# Fitting an antibody Fv to Psyc_0793

A methionine sat among acidic neighbours on a helix of the nucleoid-associated protein Psyc_0793, a flexible, oily side chain in negatively charged surroundings. An antibody Fv was modelled against this surface and altered one mutant at a time, each built on the running best. All structures and outcomes were computed, so every shift in binding described here is a prediction and not a measurement.

Target sequence: MNIQALMQQAQTMQKKVEANVENAKKDLANKEVHAEAGSGLVKVTMTGRHVVKRLTIDPSLLEDEPDMIEDLIAAAINDAVRQADELYETTMAGATSGMGLPPGMQGMF

Starting Fv: VH: EVQLVESGGGLVQPGGSLRLSCEASEIDFRYYTYNWVRQAPGKGLEWVSIIFVLGRTSYADSVKGRFTISRDNSKNTMYLQMNSLRAEDTAVYYCARASNVLHFGFWGQGTLVTVSS VL: QSVLTQPPSVSAAPGQKVTISCSGSSSKSGKIFVSWYQQLPGTAPKLLIYDNNKLPSGIPDRFSGSKSGTSATLGITGLQTGDEADYYCGTFDPGLGTTVFGGGTKLTVL

The two are predicted to dock like this:
């Protein structure tokens, strides 16, 4: 195998990695996380690409302390973001793990 | 594993001031709600103050007007400014993270505040 | 703050079951969420039970929680000497936006 053949193999591998990463990002858009705050008084469903699909608020919050509604919504959304970020990291690690990438490069995409 | 480390406790005279700090070991500090809980020697737990993600605060009646909770998300740190200290404020002060607001899933090891002449 | 009443102390022998009560929880909506905390001597509190009856990861299932009306119960089965501790219930106080504590119960294992 000559040096030009080795360089073409590397370029082919790079394009395969880029395609796998792009497919993983598309898959993330269809994956969901479920977060809650206040023991389920606020619930959020969010995609792996940070799109909110559902927000529910238990009416009991209006009876107890309406000022908490905003705090609980923020807590639930932040928990959903954290979960989606974990899902992204796991999914991207899976998409790049068979490609021989250095460990520090798997999250660069 | 989340770690919470309190500091700033010590001996102070009545009427004096102290500032407590709670530093969290995680980068997601800005996403969570934090509390101060105190325990006087030989006594039970007493909730003191909370700061929410959006910056709203609440205080126990026993400390309103004297204590101010704050946070600096860039330093992963919560603070308690304690003014006009009284002997009954003597306690171990714990930092606690509220998991989804309703319960305290993570606690620091506490810092002792002694208010005595 | 809400007033939560616990017995000051309970005791039982190793291997036995003990229960600790907590009364006085209430809310305008009727939705009540009770948590339980263990404080071993000389240590910070640790969450044992949340949302009335749920166990955090790492808590053995010999700890249990239940609630009936304004009263909650912590159950400990298979009692071990390492269970000697103070136990606190907590309930959400909507006026404060956070949890307030009961007076605590000292468990002695004889």
């Amino acid at each position: 195998m000559n040096i030009q053949a080795l360089m073409q193999q590397a370029q082919t591998m790079q394009k395969k990695v880029e395609a796998n990463v792009e497919n993983a990002k598309k898959d993330l858009a269809n994956k969901e996380v479920h977060a809650e705050a206040g023991s389920g008084l606020v619930k959020v469903t969010m995609t792996g690409r940070h799109v909110v699909k559902r927000l529910t608020i238990d009416p009991s919050l209006l009876e107890d302390e309406p000022d908490m509604i905003e705090d609980l919504i923020a807590a639930a959304i932040n928990d959903a973001v954290r979960q989606a970020d974990e899902l992204y990291e796991t999914t991207m690690a899976g998409a790049t793990s068979g490609m021989g990438l250095p460990p520090g490069m798997q999250g660069m995409f | 594993e989340v770690q919470l480390v309190e500091s700033g406790g010590g001996l102070v005279q009545p009427g004096g001031s102290l500032r407590l700090s709670c530093e969290a070991s995680e980068i997601d500090f800005r996403y969570y709600t934090y509390n101060w809980v105190r325990q006087a020697p030989g006594k039970g737990l007493e909730w003191v103050s909370i700061i929410f993600v959006l910056g709203r605060t609440s205080y126990a009646d026993s400390v309103k007007g004297r204590f101010t909770i704050s946070r600096d998300n860039s330093k992963n740190t919560m603070y308690l400014q304690m003014n006009s200290l009284r002997a009954e404020d003597t306690a171990v002060y714990y930092c606690a993270r509220a998991s989804n607001v309703l319960h305290f899933g993570f606690w620091g090891q506490g810092t002792l505040v002694t208010v005595s002449s | 703050q809400s007033v939560l009443t616990q017995p000051p102390s309970v005791s039982a022998a190793p291997g036995q079951k003990v229960t600790i009560s907590c009364s006085g929880s209430s809310s305008k909506s009727g939705k009540i969420f009770v948590s339980w905390y263990q404080q071993l001597p000389g240590t910070a509190p640790k969450l044992l039970i949340y949302d009335n009856n749920k166990l955090p990861s790492g808590i053995p299932d010999r700890f249990s929680g239940s609630k009936s009306g304004t009263s909650a119960t912590l159950g400990i089965t298979g009692l071990q000497t390492g269970d000697e501790a103070d136990y606190y219930c907590g309930t959400f106080d909507p006026g404060l936006g956070t949890t307030v504590f009961g007076g605590g119960t000292k468990l002695t294992v004889l």

Residues are numbered sequentially along each chain, not by an antibody numbering scheme.

In the starting model, light-chain F92 rested on that methionine, target M68. Farther along the helix, heavy-chain F52 and R56 met target D71, while heavy-chain Y31 and Y32 reached target N78 and R82. CDR-H3 lay against target A37, G38 and L72. The light chain also covered target S39 and L41 and part of the stretch from D58 to D64.

## 1. Changes in CDR-H2, CDR-H3 and CDR-L3

Heavy-chain V53→Y and N100→L, combined with light-chain G97→L, gave a large predicted loss. Heavy-chain N100 had lain against target A37 and made a backbone hydrogen bond with G38. Heavy-chain V53 had only grazed target N78, as light-chain G97 had target M68. The mutant could not be placed reliably on the target, so no single change could be blamed.

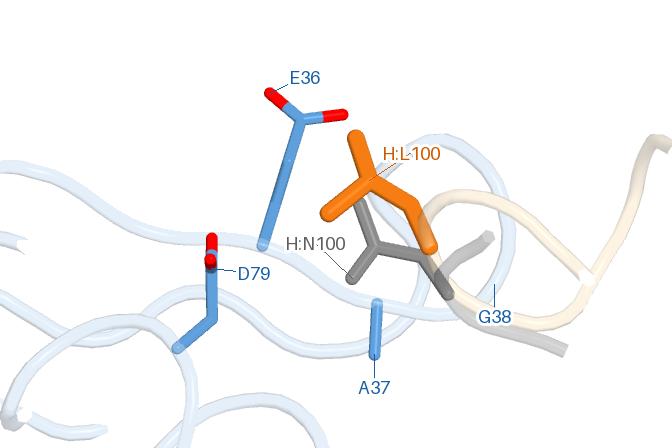
Heavy-chain N100→L near target E36, A37, G38 and D79, with the old side chain gray, the new one orange and target residues blue. Dashes in these pictures mark polar contacts in a single prediction; the discussion ignores those that don't recur across predictions.

## 2. Position 30 in CDR-H1

Heavy-chain R30→K came out behind in the prediction. The arginine had made only glancing contact with target N78, and the lysine mutant yielded no dependable pose. The positive charge was preserved, and the contacts did not explain the loss.

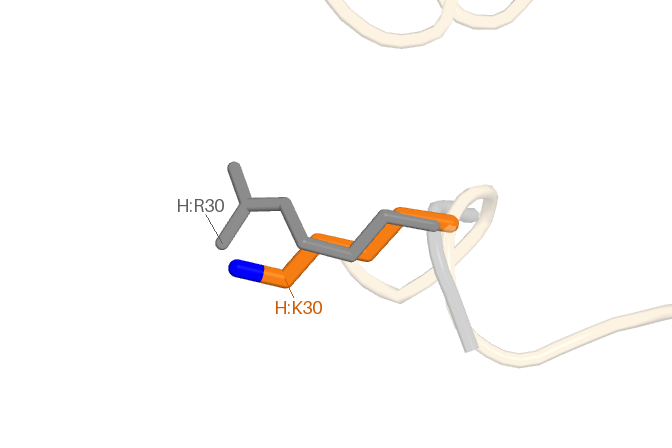
Heavy-chain R30→K, with no target residue close enough to be drawn.

## 3. Position 100 in CDR-H3

Heavy-chain N100→D was predicted to be beneficial and became the running best. Aspartate, nearly the same shape as asparagine, kept the packing on target A37 and the backbone hydrogen bond with G38. It also added a hydrogen bond to the backbone of target S39. Carboxylates are good acceptors for backbone NH groups in loops, and this bond probably outweighed the cost of bringing a negative charge near target E36.

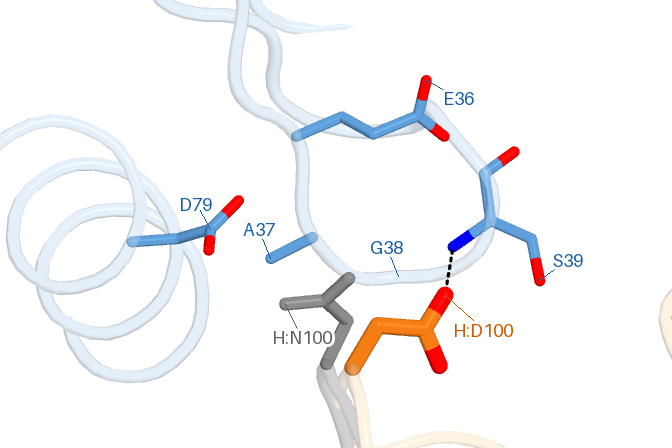
Heavy-chain N100→D beside target E36, A37, G38, S39 and D79.

## 4. Position 92 in CDR-L3

Light-chain F92→Y produced a predicted loss. Phenylalanine had touched target E65 and M68, whereas tyrosine retained only M68. Light-chain S29 also lost its backbone hydrogen bond to target D64. In this setting, accommodating the added hydroxyl may have loosened the light chain's fit against the acidic loop.

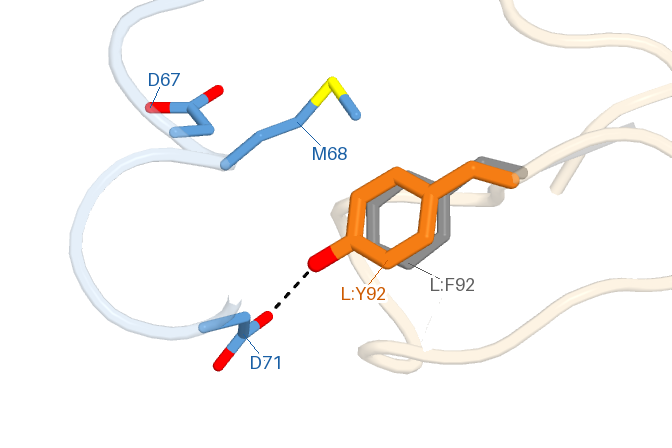
Light-chain F92→Y near target D67, M68 and D71, with the old binder laid onto the new pose.

## 5. Position 101 in CDR-H3

The prediction put heavy-chain V101→F behind the running best. Valine had rested on target L72, and the larger ring spread onto M68 and D71 as well. However, neighbouring heavy-chain D100 lost its backbone hydrogen bond with target G38, along with its proximity to E36. The extra bulk probably displaced CDR-H3, trading a well-aligned backbone contact for broader but less useful packing.

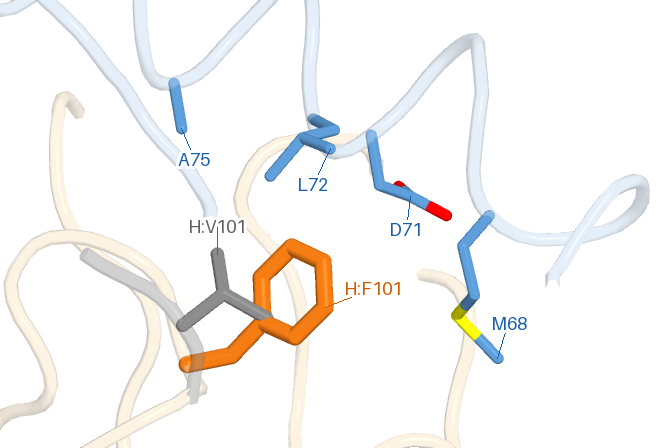
Heavy-chain V101→F among target M68, D71, L72 and A75.

## 6. Changes in CDR-H2 and CDR-L3

Heavy-chain F52→N and V53→M, with light-chain F92→K, were predicted to be strongly deleterious. Heavy-chain N52 hydrogen-bonded to target D71 but gave up the ring's contact with M68. Light-chain K92 found no stable partner, leaving target E65 and M68 without the second ring. Heavy-chain M53 settled on target A74, which valine had only brushed, while heavy-chain L54 left A74 and E70.

Heavy-chain R56 gained a salt bridge to target D67, and heavy-chain V101 reached target D71, but these did not compensate. Stripping both rings from the methionine was a plausible cause, although the changes were not separated.

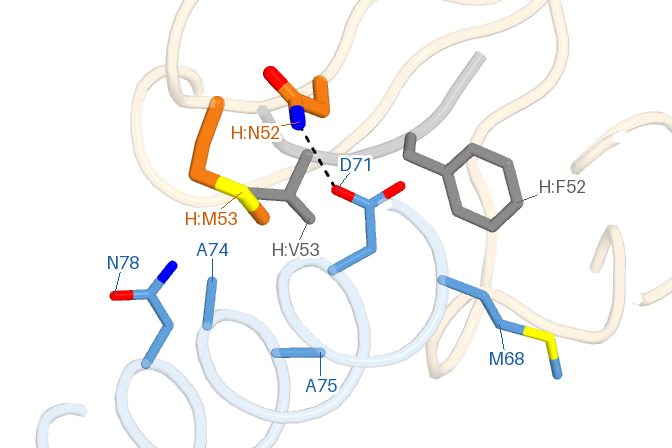
Heavy-chain F52→N and V53→M near target M68, D71, A74, A75 and N78.

## 7. Changes in CDR-H1 and CDR-L1

A large predicted loss followed heavy-chain Y31→K and Y32→K together with light-chain F33→L. Heavy-chain Y31 had packed against target N78 and R82, with heavy-chain Y32 just reaching R82. Light-chain F33 had covered target S39 and L41. No trustworthy complex emerged. Lysines near an arginine may have been repelled, and leucine offered less surface than phenylalanine, but neither effect was isolated.

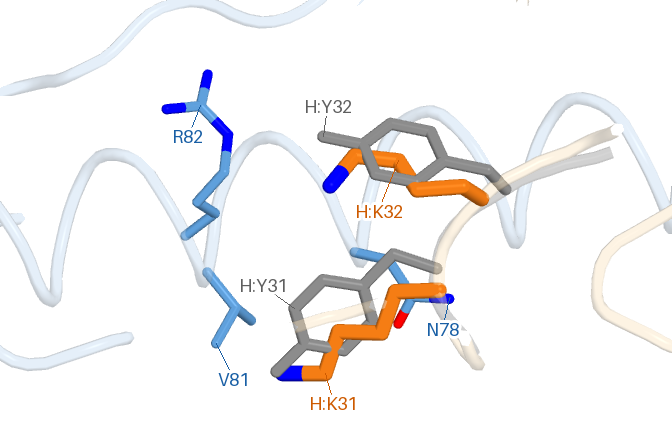
Heavy-chain Y31→K and Y32→K near target N78, V81 and R82.

## 8. Position 31 in CDR-H1

Heavy-chain Y31→L was deleterious in the prediction. Leucine stayed against target N78 but no longer met R82. An aromatic ring can lie along an arginine side chain, whereas leucine offers neither a flat face nor a polar group. The lost R82 contact probably contributed to the outcome.

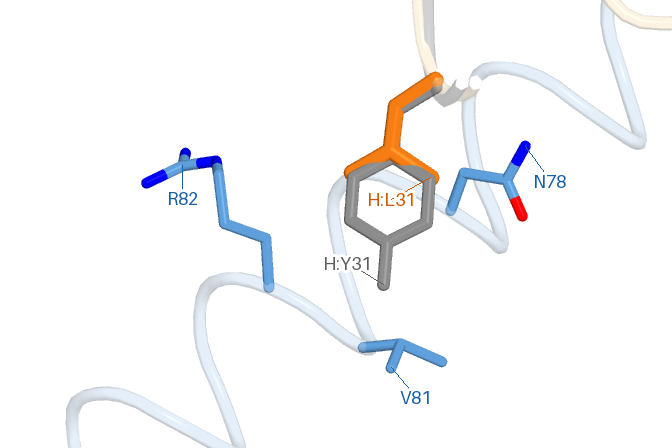
Heavy-chain Y31→L beside target N78, V81 and R82.

## 9. Position 52 in CDR-H2

Heavy-chain F52→I came out far behind in the prediction. The phenylalanine had spanned target M68 and D71, and with isoleucine the Fv had no convincing placement. Since this was the only change, hydrophobicity alone appeared insufficient here. The ring's reach and flat shape probably mattered, consistent with the loss in mutant 6, which carried asparagine at this position.

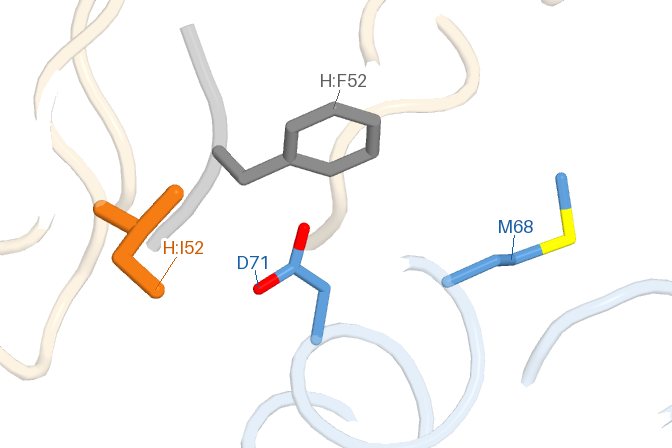
Heavy-chain F52→I next to target M68 and D71.

## 10. Position 94 in CDR-L3

Light-chain P94→F brought a predicted gain and joined heavy-chain D100 in the running best. Proline had skimmed target D64 and E65. Phenylalanine instead reached target L41, M68 and L72, a hydrophobic patch formed where a strand met the helix. Light-chain K31 also came against target L41. Light-chain S29 lost its hydrogen bonds to target D64, suggesting that covering the nonpolar patch was worth more than those polar contacts.

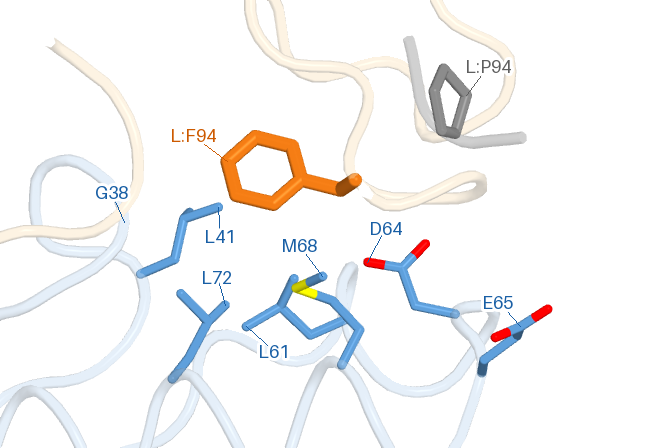
Light-chain P94→F among target G38, L41, L61, D64, E65, M68 and L72.

## 11. Changes in CDR-H2, CDR-L2 and CDR-L3

Combining heavy-chain R56→Y with light-chain D51→L and F94→Y was predicted to be highly deleterious. Heavy-chain R56 had touched target D67 and formed a salt bridge with D71. Light-chain D51 had hydrogen-bonded to target S39, despite lying near E36, and light-chain F94 had occupied the hydrophobic patch. The mutant's pose was too uncertain to interpret. Losing the polar partners or adding a hydroxyl to the patch could each have contributed.

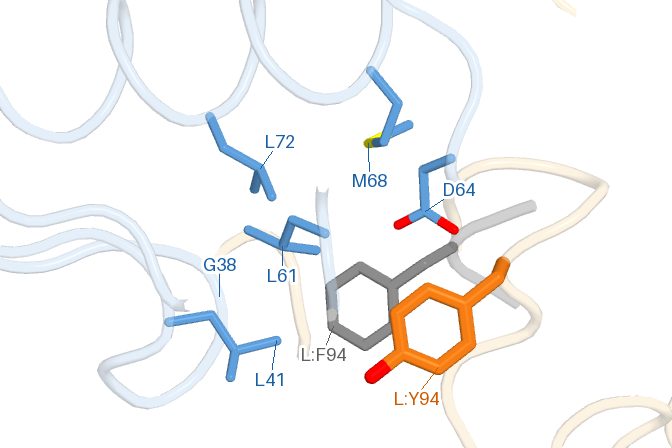
Light-chain F94→Y near target G38, L41, L61, D64, M68 and L72, with the mutant laid onto the earlier design's pose.

## 12. Position 56 in CDR-H2

With heavy-chain R56→N, the result was a predicted loss. Asparagine still touched target D67 and packed against D71, but a neutral hydrogen bond replaced the salt bridge to D71. Because contact persisted, the likely deficit was positive charge, which suited a helix bearing D67, E70 and D71.

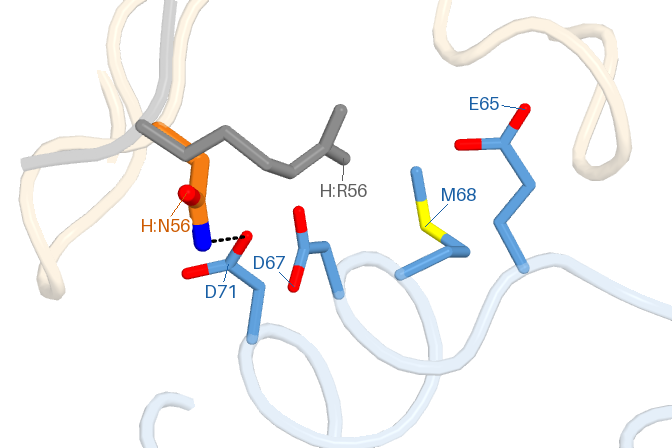
Heavy-chain R56→N near target E65, D67, M68 and D71.

## 13. Position 31 in CDR-H1

Heavy-chain Y31→K, now on its own, came out behind in the prediction. Like leucine, lysine kept target N78 and lost R82. Charge repulsion may have contributed, but the similar result with neutral leucine pointed to the missing R82 contact as the shared cause.

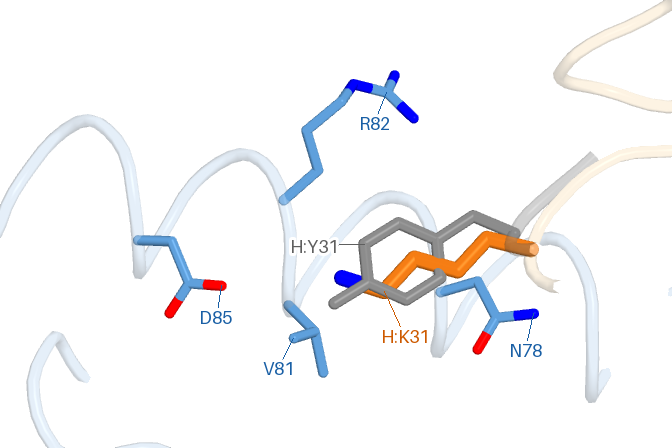
Heavy-chain Y31→K near target N78, V81, R82 and D85.

## 14. Position 92 in CDR-L3

Light-chain F92→Y, repeated with light-chain F94 present, was predicted to be neutral and was not retained. Tyrosine kept the contact with target M68 and added packing and a hydrogen bond to E65. Light-chain K28 regained target E63 and D64, and light-chain S29 regained target S60. Meanwhile, light-chain F94 slipped off target L41 and L72, so the gains and losses apparently cancelled. The contrast with mutant 4 suggested that the effect of a change depended on its neighbours.

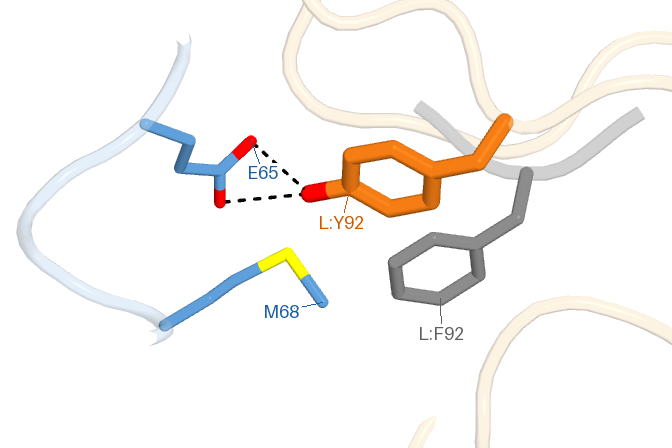
Light-chain F92→Y beside target E65 and M68.

## 15. Changes in CDR-H1 and CDR-L1

Heavy-chain Y31→I with light-chain K31→Y and F33→Q gave a predicted loss. Isoleucine preserved packing on target N78 and R82, although heavy-chain Y32 lost its hydrogen bond to R82. Light-chain Y31 touched target L41, as lysine had, while light-chain Q33 kept target S39 but lost L41. Weaker polar engagement of the arginine and poorer cover of the leucine were both possible causes.

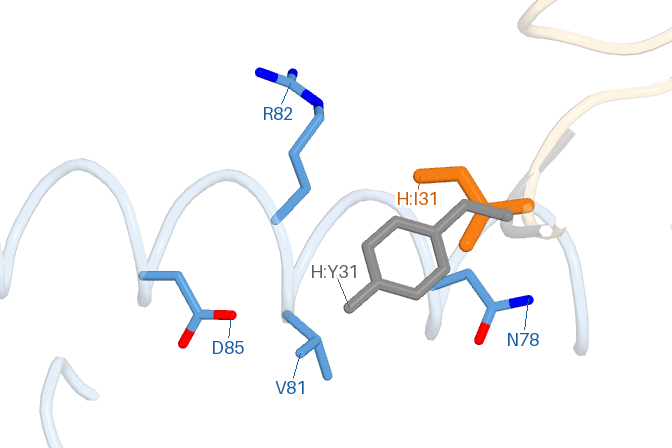
Heavy-chain Y31→I near target N78, V81, R82 and D85.

## 16. Position 97 in CDR-L3

Light-chain G97→Y made no clear difference in the prediction, and the running best stood. Tyrosine packed against target M68, which glycine had scarcely reached. Light-chain S29 gained contact with target E65, and light-chain K31 formed a salt bridge with target D64. However, heavy-chain F52 left target M68, light-chain F33 left target L41, and light-chain F94 left target L72. The added ring seemed to redistribute the packing without improving it.

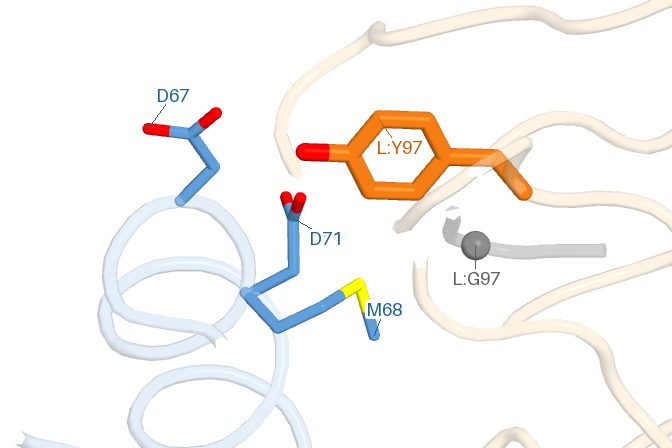
Light-chain G97→Y near target D67, M68 and D71.

## 17. Changes in CDR-H1 and CDR-L3

Heavy-chain D28→N and Y31→S, with light-chain G97→R, came out ahead in the prediction, and all three entered the running best. Heavy-chain N28 touched target R82, as aspartate had. Heavy-chain S31 packed on target N78, hydrogen-bonded through its backbone to N78 and R82, and made a further hydrogen bond to R82. Its small size may have let the loop approach closely, engaging the arginine by polar bonds in place of a ring.

Light-chain R97 lay against target M68 and formed a salt bridge with D67. Arginine's hydrocarbon stem and charged tip plausibly matched both features of this surface. Elsewhere, heavy-chain R56 gained a salt bridge to target E70, and light-chain K31 hydrogen-bonded to the backbone of target S60. The gain could not be assigned to any one change.

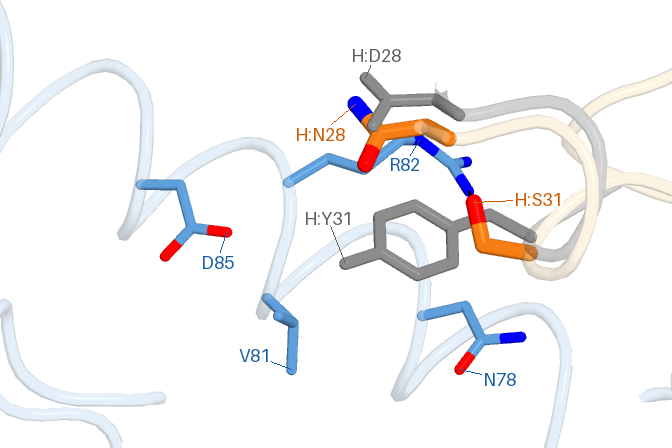
Heavy-chain Y31→S and D28→N near target N78, V81, R82 and D85.

## 18. Position 31 in CDR-L1

Light-chain K31→R was neutral in the prediction, so lysine stayed. Both residues packed on target L41. Arginine gave up the packing and hydrogen bond at target S60 and formed a salt bridge with D64, apparently an even exchange.

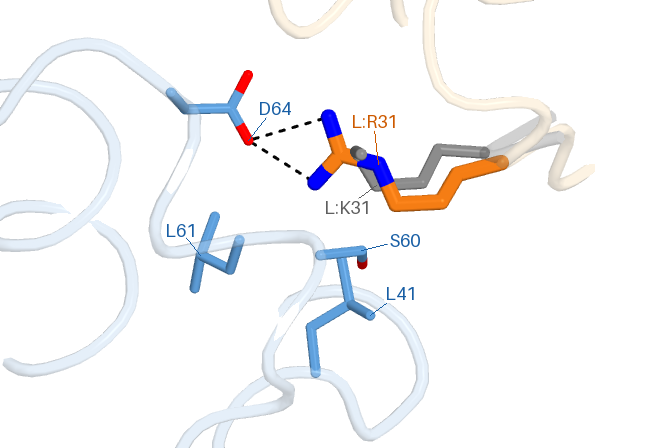
Light-chain K31→R among target L41, S60, L61 and D64.

## The final design

Mutant 17 was the best overall, carrying heavy-chain D28→N, Y31→S and N100→D and light-chain P94→F and G97→R. It came out far ahead of the starting Fv in the prediction, although its modelled interface was only moderately confident.

Final Fv: VH: EVQLVESGGGLVQPGGSLRLSCEASEINFRSYTYNWVRQAPGKGLEWVSIIFVLGRTSYADSVKGRFTISRDNSKNTMYLQMNSLRAEDTAVYYCARASDVLHFGFWGQGTLVTVSS VL: QSVLTQPPSVSAAPGQKVTISCSGSSSKSGKIFVSWYQQLPGTAPKLLIYDNNKLPSGIPDRFSGSKSGTSATLGITGLQTGDEADYYCGTFDFGLRTTVFGGGTKLTVL

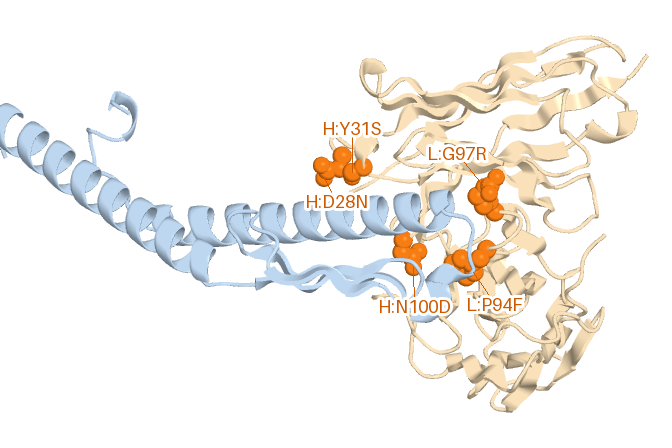
The final complex, with the target pale blue, the binder pale orange and side chains that differ from the start as orange spheres.

## What the predictions favored on this target

The predictions favored aromatic cover over target M68 and L41, supplied by heavy-chain F52 and light-chain F33, F92 and F94. The evidence was clearest at heavy-chain 52 and light-chain 94. Around this patch, they favored long, positive side chains facing the acidic helix: heavy-chain R56 for target E70 and D71 and, less certainly, light-chain R97 for target D67.

At the target's G38–S39 loop, the preferred arrangement was a short hydrogen-bond acceptor, heavy-chain D100, with compact V101 beside it. Target N78 and R82 were served by a ring at heavy-chain 31 or, in the best combination, by a hydrogen-bonding serine.

The changes to avoid, by these predictions, were removing the ring at heavy-chain 52, neutralizing heavy-chain 56, placing a bulky ring at heavy-chain 101, and putting leucine or lysine at heavy-chain 31. Even the conservative heavy-chain R30→K was disfavored. New contacts brought no predicted gain when they came at the expense of the central hydrophobic packing or the backbone bond to target G38.